# Redesigning a nanobody against a Pseudomonas Rap1a domain protein

The target is a Rap1a immunity protein domain-containing protein from Pseudomonas.

Target sequence: MKPKILLAFVLVACCWGESAMAKGSQLLQQCQETLLIFDGGTSKHPADAARCLGTINGTVDGLDIANSFYSDQVKKDLPPVICWPDEAVTKDQSVRIIVKYLREHPEKLHMGNSLLITLALVSAFPCGKG

Starting nanobody, numbered sequentially along the chain: QVQLVESGGGMVQPGGSLRLSCAASGFISRGTDASWVRRAPGKGPEWVSYINWDGSKIIYADSVKGRFTISRDNAKNTLYLQMNSLKPEDTALYYCARIKRGLYSVTTYWGQGTQVTVSS

Backbone model:
Amino acid sequence: MKPKILLAFVLVACCWGESAMAKGSQLLQQCQETLLIFDGGTSKHPADAARCLGTINGTVDGLDIANSFYSDQVKKDLPPVICWPDEAVTKDQSVRIIVKYLREHPEKLHMGNSLLITLALVSAFPCGKG
Amino acid sequence: QVQLVESGGGMVQPGGSLRLSCAASGFISRGTDASWVRRAPGKGPEWVSYINWDGSKIIYADSVKGRFTISRDNAKNTLYLQMNSLKPEDTALYYCARIKRGLYSVTTYWGQGTQVTVSS
């Protein structure tokens, strides 16, 4: 009798563990590489640093496109999701906002990247609260 | 492509009133702040009034306070300037501007302007 079930369980556990790093904890690690570069250092993981910026950009572009698309469908101007300040936010500032939020909210690090970026940016730049 | 079209300009006597409109087309999303800016003959541009995206913040230049009222109708994507007690000094080409703020950029869209002439 060959215990092939044990081997399959081990392989599934390895893939399962790797998948658990695809969320907020991975985003935090990627954005910390970006901050190393912004702080004048070098990153041995420049692809991770680029993924941080790309994920922030893609999330915000997706929110803007979705808002615009739904506004057109319902024929109304919808409220913005994020209320940007008068002067443009820098890439340095945006990454520091994301890293601060993630560090302050370890209980959320299992959540998806785009959700956490949205929560961080809405918290930093809220609409309608004065 | 964003287009802003001003209307409602014309010739009026001192003490008269005009209502300017600025219709936006090609806007897909809300969240733009807006301003009126005027350029008098032989002068540079002068900021007139500002309104934020939901109308909760409104600011006027001292020269127009109490006489001009900025408003917006977001359902119609239209900006307004009610101008009362007009003076010859108000004679100018009036532009509307929309300010779209994004993650790393601020873009200002301008109309072509509408002429306001106040003379007796």

All structures and effects on binding described here are computed, not measured.

## 1. Y104E and V106H

Together, the CDR3 replacements Y104E and V106H are predicted to be helpful, and both are kept. E104 gives up the tyrosine's hydrogen bond to target S94 but bonds to the target backbone at V89 and K91. H106 retains the valine's contact with target A88 and adds hydrogen bonds to the backbone of P85 and D86. This stretch of target main chain seems to welcome polar partners.

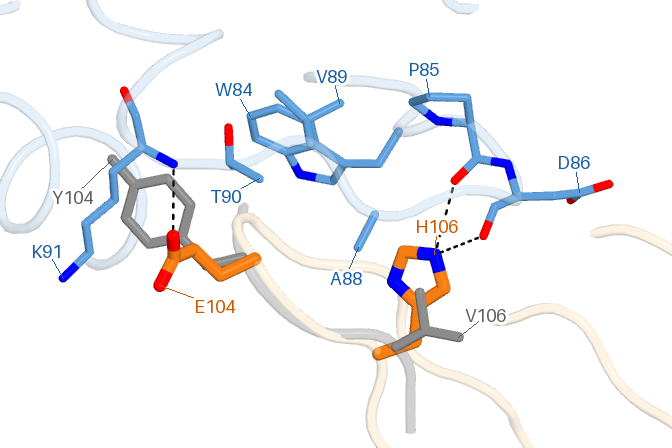
Y104E and V106H beside target P85, D86, V89 and K91, with old side chains gray, new ones orange and target residues blue. Dashes in these pictures mark polar contacts in a single prediction; the discussion ignores those that don't recur across predictions.

## 2. K100N, R101H and L103H

Making K100N, R101H and L103H in CDR3 is predicted to be very harmful, and the nanobody can no longer be placed reliably. In the running best, K100 and R101 form salt bridges with target D64 and D86, while L103 rests against target V60, W84 and V89. Losing positive charge and hydrophobic packing together is a plausible cause.

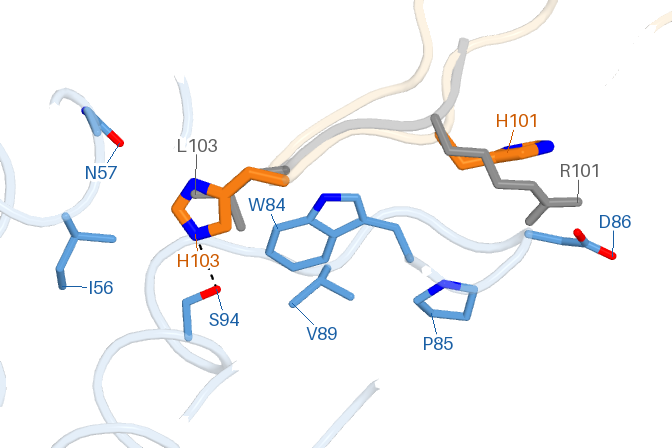
L103H and R101H with target W84, P85, D86 and V89.

## 3. R30T, W53V and L103V

R30T, W53V and L103V, one in each CDR, are predicted to be severely harmful. No trustworthy pose emerges, leaving only the old contacts to interpret. R30 pairs with target D72, W53 lies against target P79, P80 and C83, and L103 covers the target's W84 patch. The shorter side chains probably cannot span these surfaces.

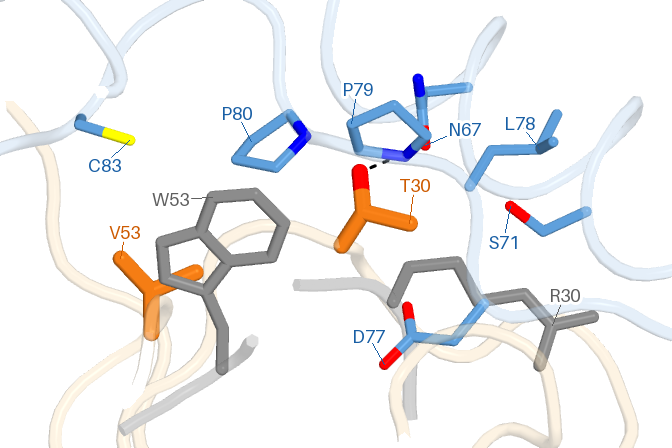
R30T and W53V with target S71, P79, P80 and C83.

## 4. S29K, G31A and E104Q

S29K and G31A in CDR1, with E104Q in CDR3, are predicted to be helpful, making this the running best. A31 settles against target D77 and forms a main-chain hydrogen bond with L78, while K29 stays peripheral. Q104 keeps the bonds to the target's V89 and K91 backbone, so these need no negative charge. Elsewhere, binder W53 reaches target C127, and framework N77 engages target K76 and D77. No single replacement can take the credit.

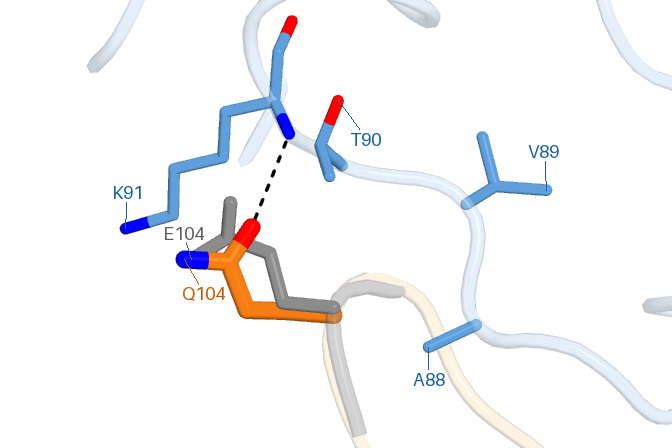
E104Q beside target A88, V89, T90 and K91.

## 5. A31F and W53S

Pairing A31F in CDR1 with W53S in CDR2 is predicted to be very harmful, and the binding geometry becomes uncertain. Serine cannot supply the broad aromatic face that W53 presents to target P79, P80, C83 and C127. Phenylalanine may also be too bulky where A31 approaches target D77 and L78.

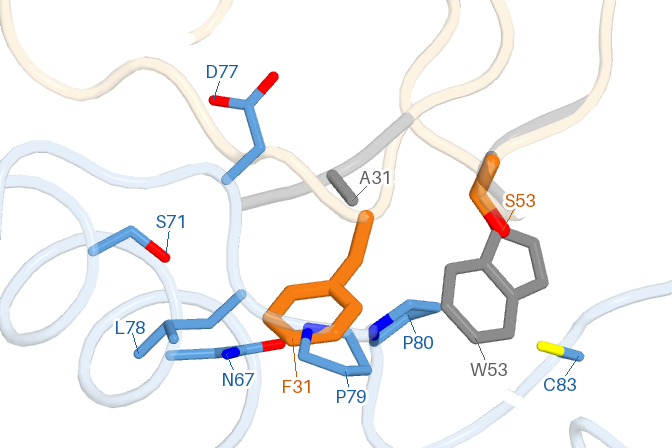
A31F and W53S laid onto the earlier design's pose, near target D77, L78, P79, P80 and C83.

## 6. A31G, Q104Y and H106V

Restoring starting residues through A31G, Q104Y and H106V is predicted to be harmful. Y104 recovers its hydrogen bond to target S94, and V106 contacts target E87 and A88. However, the edited positions lose their bonds to the target backbone at L78, P85, D86, V89 and K91. That network appears to be worth more than the contacts regained.

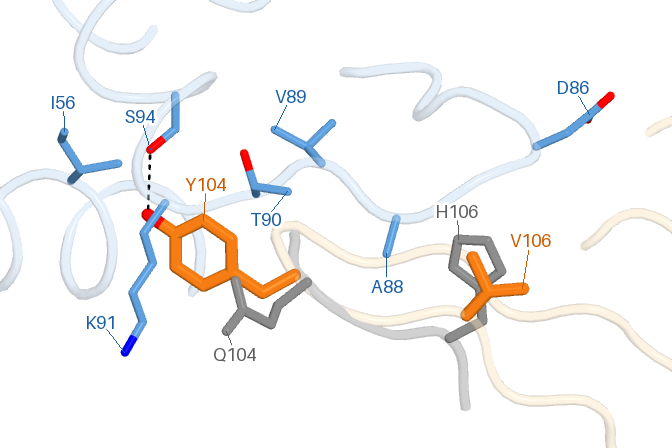
Q104Y and H106V with target D86, A88, V89, K91 and S94.

## 7. K100Y

On its own, K100Y in CDR3 is predicted to be helpful, and it is carried forward. The lysine's salt bridge to target D64 disappears, and the tyrosine finds no consistent partner in this model, so local contacts do not explain the gain. The effect may be indirect: binder I28 gains a main-chain hydrogen bond with target D72, and framework N77 bonds to the backbone of target K75.

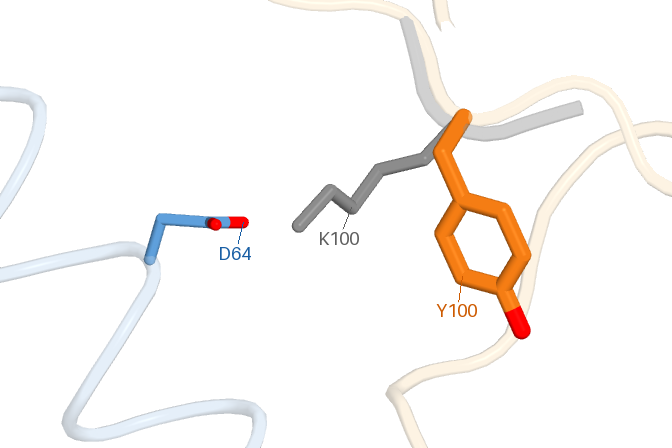
K100Y beside target D64.

## 8. I28T, A31Y and R101N

The design with I28T and A31Y in CDR1 and R101N in CDR3 is predicted to be strongly harmful, and gives no dependable complex. In the running best, I28 lies along target S71, D72 and K75, A31 sits against target D77, and R101 pairs with target D86. Reduced packing, crowding and lost charge could each contribute.

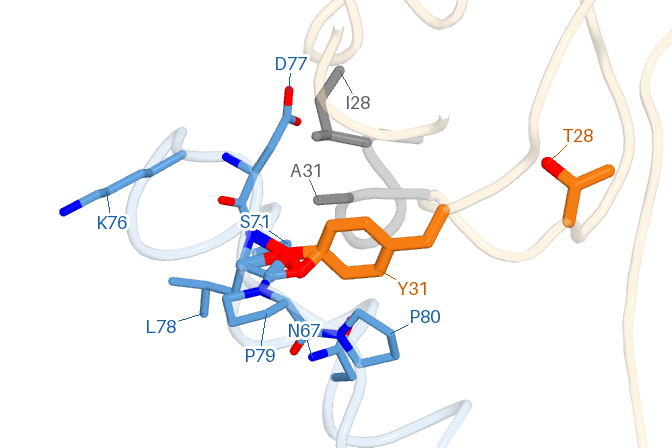
A31Y and I28T with target S71, K76, D77 and L78.

## 9. R98N, R101L and L103F

Within CDR3, R98N, R101L and L103F are predicted to be very harmful. The pose is unresolved, but neither asparagine nor leucine can reproduce the arginines' salt bridges to target D77 and D86. A rigid phenyl ring might also fit target V60, W84 and V89 less well than L103 does.

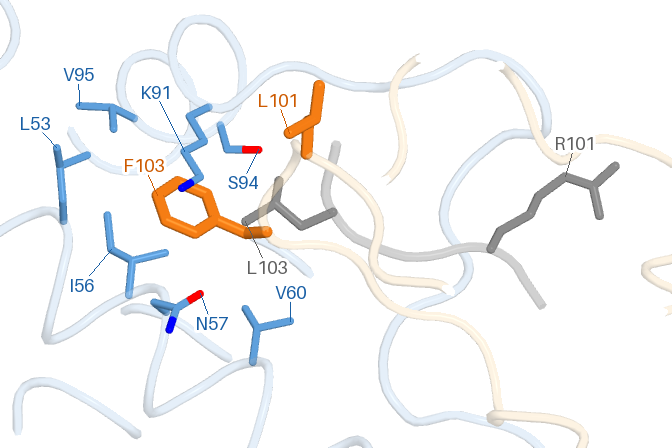
L103F and R101L with target I56, N57, V60, K91 and S94.

## 10. I28H and D33N

I28H and D33N, both in CDR1, are predicted to be severely harmful. D33N looks attractive, since it exchanges a like-charge approach to target D86 for a hydrogen bond. H28, though, loses the isoleucine's contact with target S71 and its main-chain pairing with D72, while binder R101 slips off target W84. These losses may outweigh the relieved repulsion, but neither replacement is tested alone.

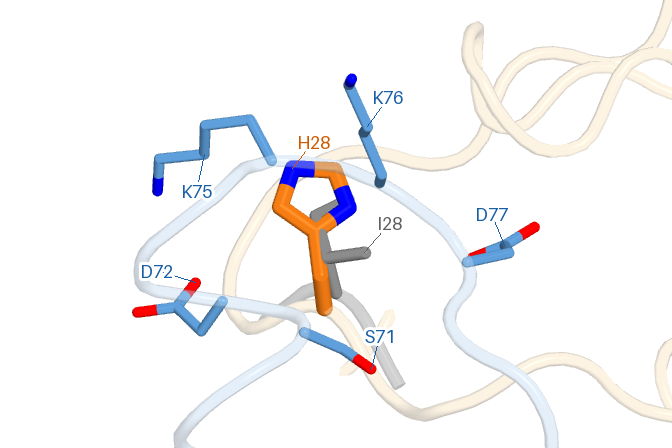
I28H beside target S71, D72 and K75.

## 11. K29T, R101K and G102R

K29T in CDR1, with R101K and G102R in CDR3, is predicted to be helpful, and all three enter the running best. K101 preserves the salt bridge to target D86 and the contact with W84, and now also meets P85 and bonds to the W84 backbone. T29 and R102 only graze the target, as their predecessors do. Lysine may fit this loop better, and R102 adds positive charge near target D64, but their contributions cannot be separated.

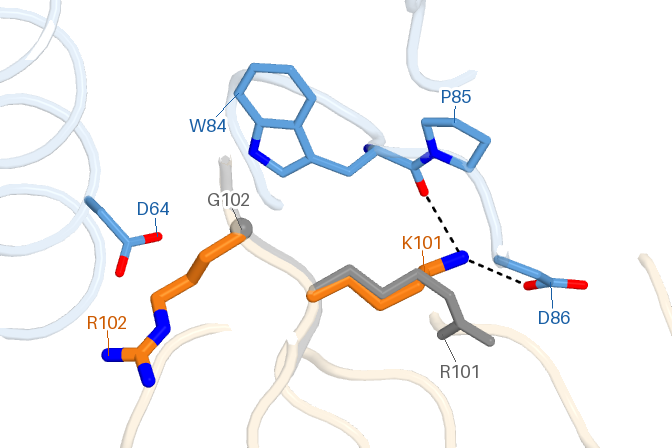
R101K and G102R with target D64, W84, P85 and D86.

## 12. F27N

The single CDR1 replacement F27N is predicted to be harmful. Phenylalanine rests on the target helix at S68 and D72, whereas asparagine merely brushes S68 and F69. Neighboring binder I28 also loses its contact with target S71 and its hydrogen bonds to D72, suggesting that the ring holds this part of CDR1 against the helix.

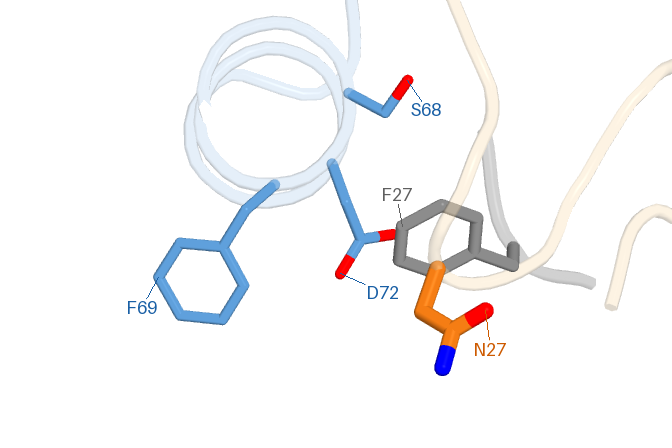
F27N beside target S68, F69 and D72.

## 13. A31I

A31I, alone in CDR1, is predicted to be very harmful. Locally little seems amiss: isoleucine keeps the contact with target D77 and the main-chain bond to L78, and adds packing against L78. Yet binder F27 and I28 lose contacts with target D72 and S71. The branched side chain probably levers the loop away from the helix.

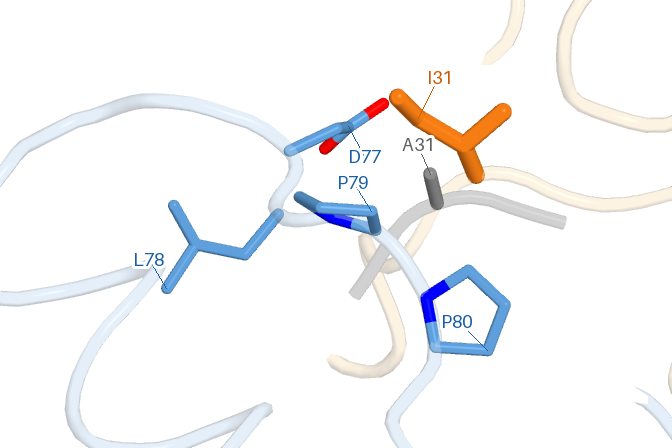
A31I with target D77, L78, P79 and P80.

## 14. F27R, T29Y and L103V

Combining F27R and T29Y in CDR1 with L103V in CDR3 is predicted to be strongly harmful. R27 still meets target D72 but leaves S68, which binder Y29 now contacts. V103 retains target W84 but loses V60 and V89, consistent with valine being too short for this hydrophobic patch. A new salt bridge from binder R102 to target D64 does not compensate.

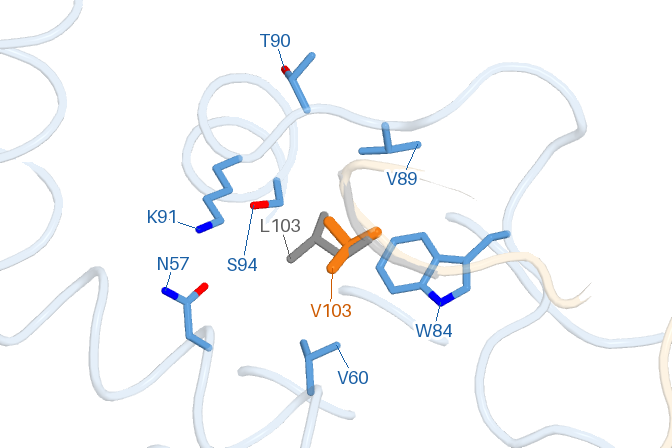
L103V with target V60, W84 and V89.

## 15. R30W and W53L

R30W in CDR1 and W53L in CDR2 are predicted to be very harmful. In the running best, R30 pairs with target D64 and extends across N67, S68 and P80, whereas tryptophan engages only S68. L53 keeps target P79 but loses P80, C83 and C127. Prolines stack well against aromatic rings, so hydrophobicity alone may not suffice here.

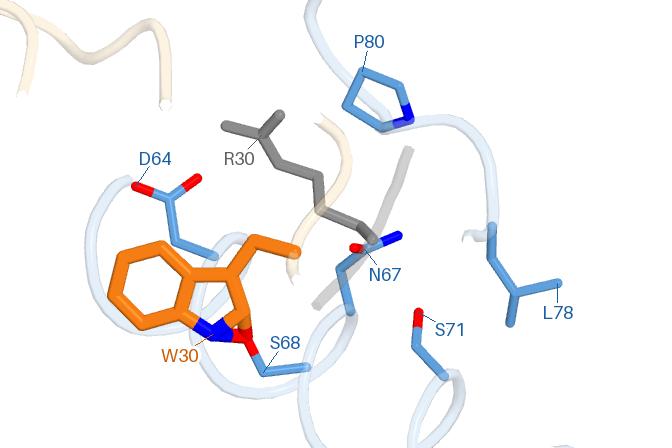
R30W with target D64, N67, S68 and P80.

## 16. Y50R, Y100F and K101N

Y50R in CDR2, alongside Y100F and K101N in CDR3, is predicted to be severely harmful. Binder position 50 remains at the fringe of target D86. In the running best, Y100 now hydrogen-bonds to target D64 and S68, bonds that phenylalanine has no hydroxyl to make. N101 loses the lysine's hold on target W84, P85 and D86. These CDR3 losses seem the likelier cause.

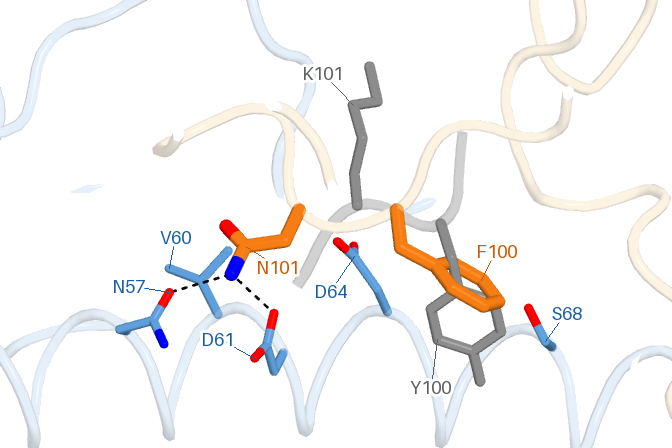
K101N and Y100F near target V60, D61, D64 and S68, with the old binder laid onto the new pose.

## 17. A31Y, K101R and Q104Y

A31Y in CDR1, plus K101R and Q104Y in CDR3, is predicted to be very harmful. R101 keeps the salt bridge to target D86 but loses the W84 backbone bond, and Y104 again trades backbone bonds for target S94. Y31 adds contacts along target D77 to P79, yet binder F27 and I28 lose helix contacts. The resemblance to A31I suggests that bulk at position 31 is partly responsible.

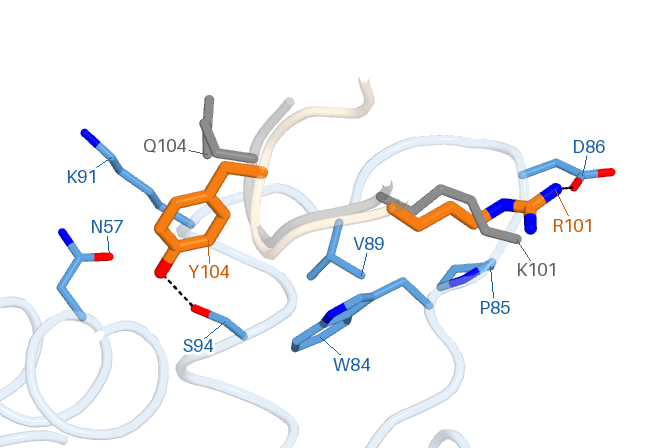
Q104Y and K101R with target W84, D86, V89, K91 and S94.

## 18. Y50A, K101E and R102Y

Y50A in CDR2, with K101E and R102Y in CDR3, is predicted to be strongly harmful, leaving no credible pose. Binder Y50 and R102 make only glancing contacts beforehand. Suspicion therefore falls on K101E, which would put a negative charge where lysine pairs with target D86.

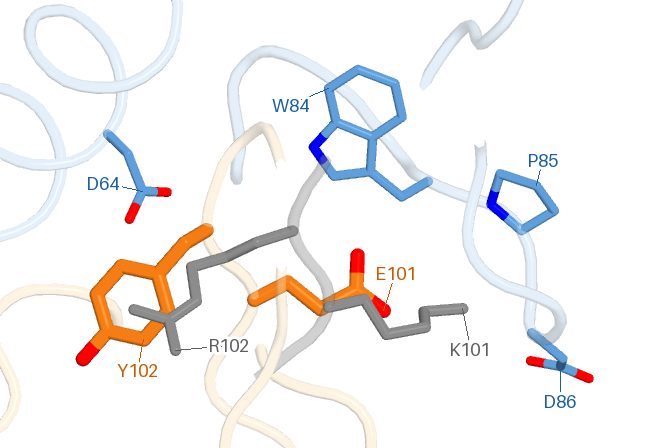
K101E and R102Y laid onto the earlier design's pose, near target D64, W84, P85 and D86.

## What the target wants from a binder

Design 11 is the best overall. It carries S29T, G31A, K100Y, R101K, G102R, Y104Q and V106H relative to the start, and is predicted to be far better, with a confidently modelled interface.

Final sequence: QVQLVESGGGMVQPGGSLRLSCAASGFITRATDASWVRRAPGKGPEWVSYINWDGSKIIYADSVKGRFTISRDNAKNTLYLQMNSLKPEDTALYYCARIYKRLQSHTTYWGQGTQVTVSS

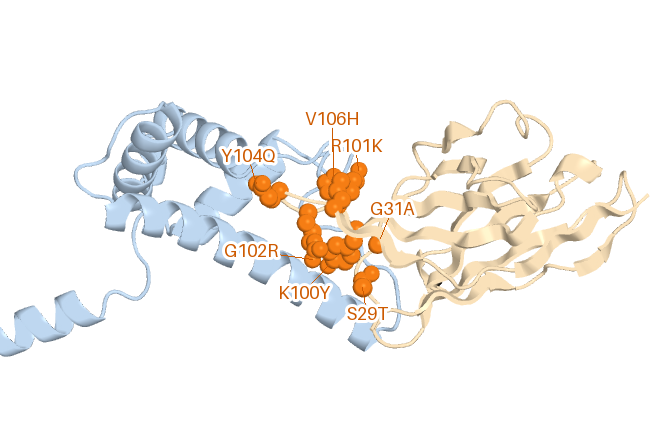
The final complex, with the target pale blue, the binder pale orange and side chains that differ from the start as orange spheres.

Along the target's D64 to D72 helix, the predictions favor hydrophobic F27 and I28 on the binder, with R30 and Y100 addressing target D64. The following target loop suits a small alanine at binder position 31 and a broad tryptophan at 53, while binder R98 and framework N74 and N77 engage target D77.

Around target W84, they favor a positive residue at binder position 101 to pair with target D86, leucine at 103 for the hydrophobic patch, and polar Q104 and H106 to bond with the target backbone. Many of these preferences rest on grouped replacements and remain inferences.

The predictions argue against bulk at binder position 31, shrinking the side chains at 27, 53 or 103, and removing or reversing the charge at 101. An added local contact is expected to be a poor trade if it loosens CDR1 from the target helix.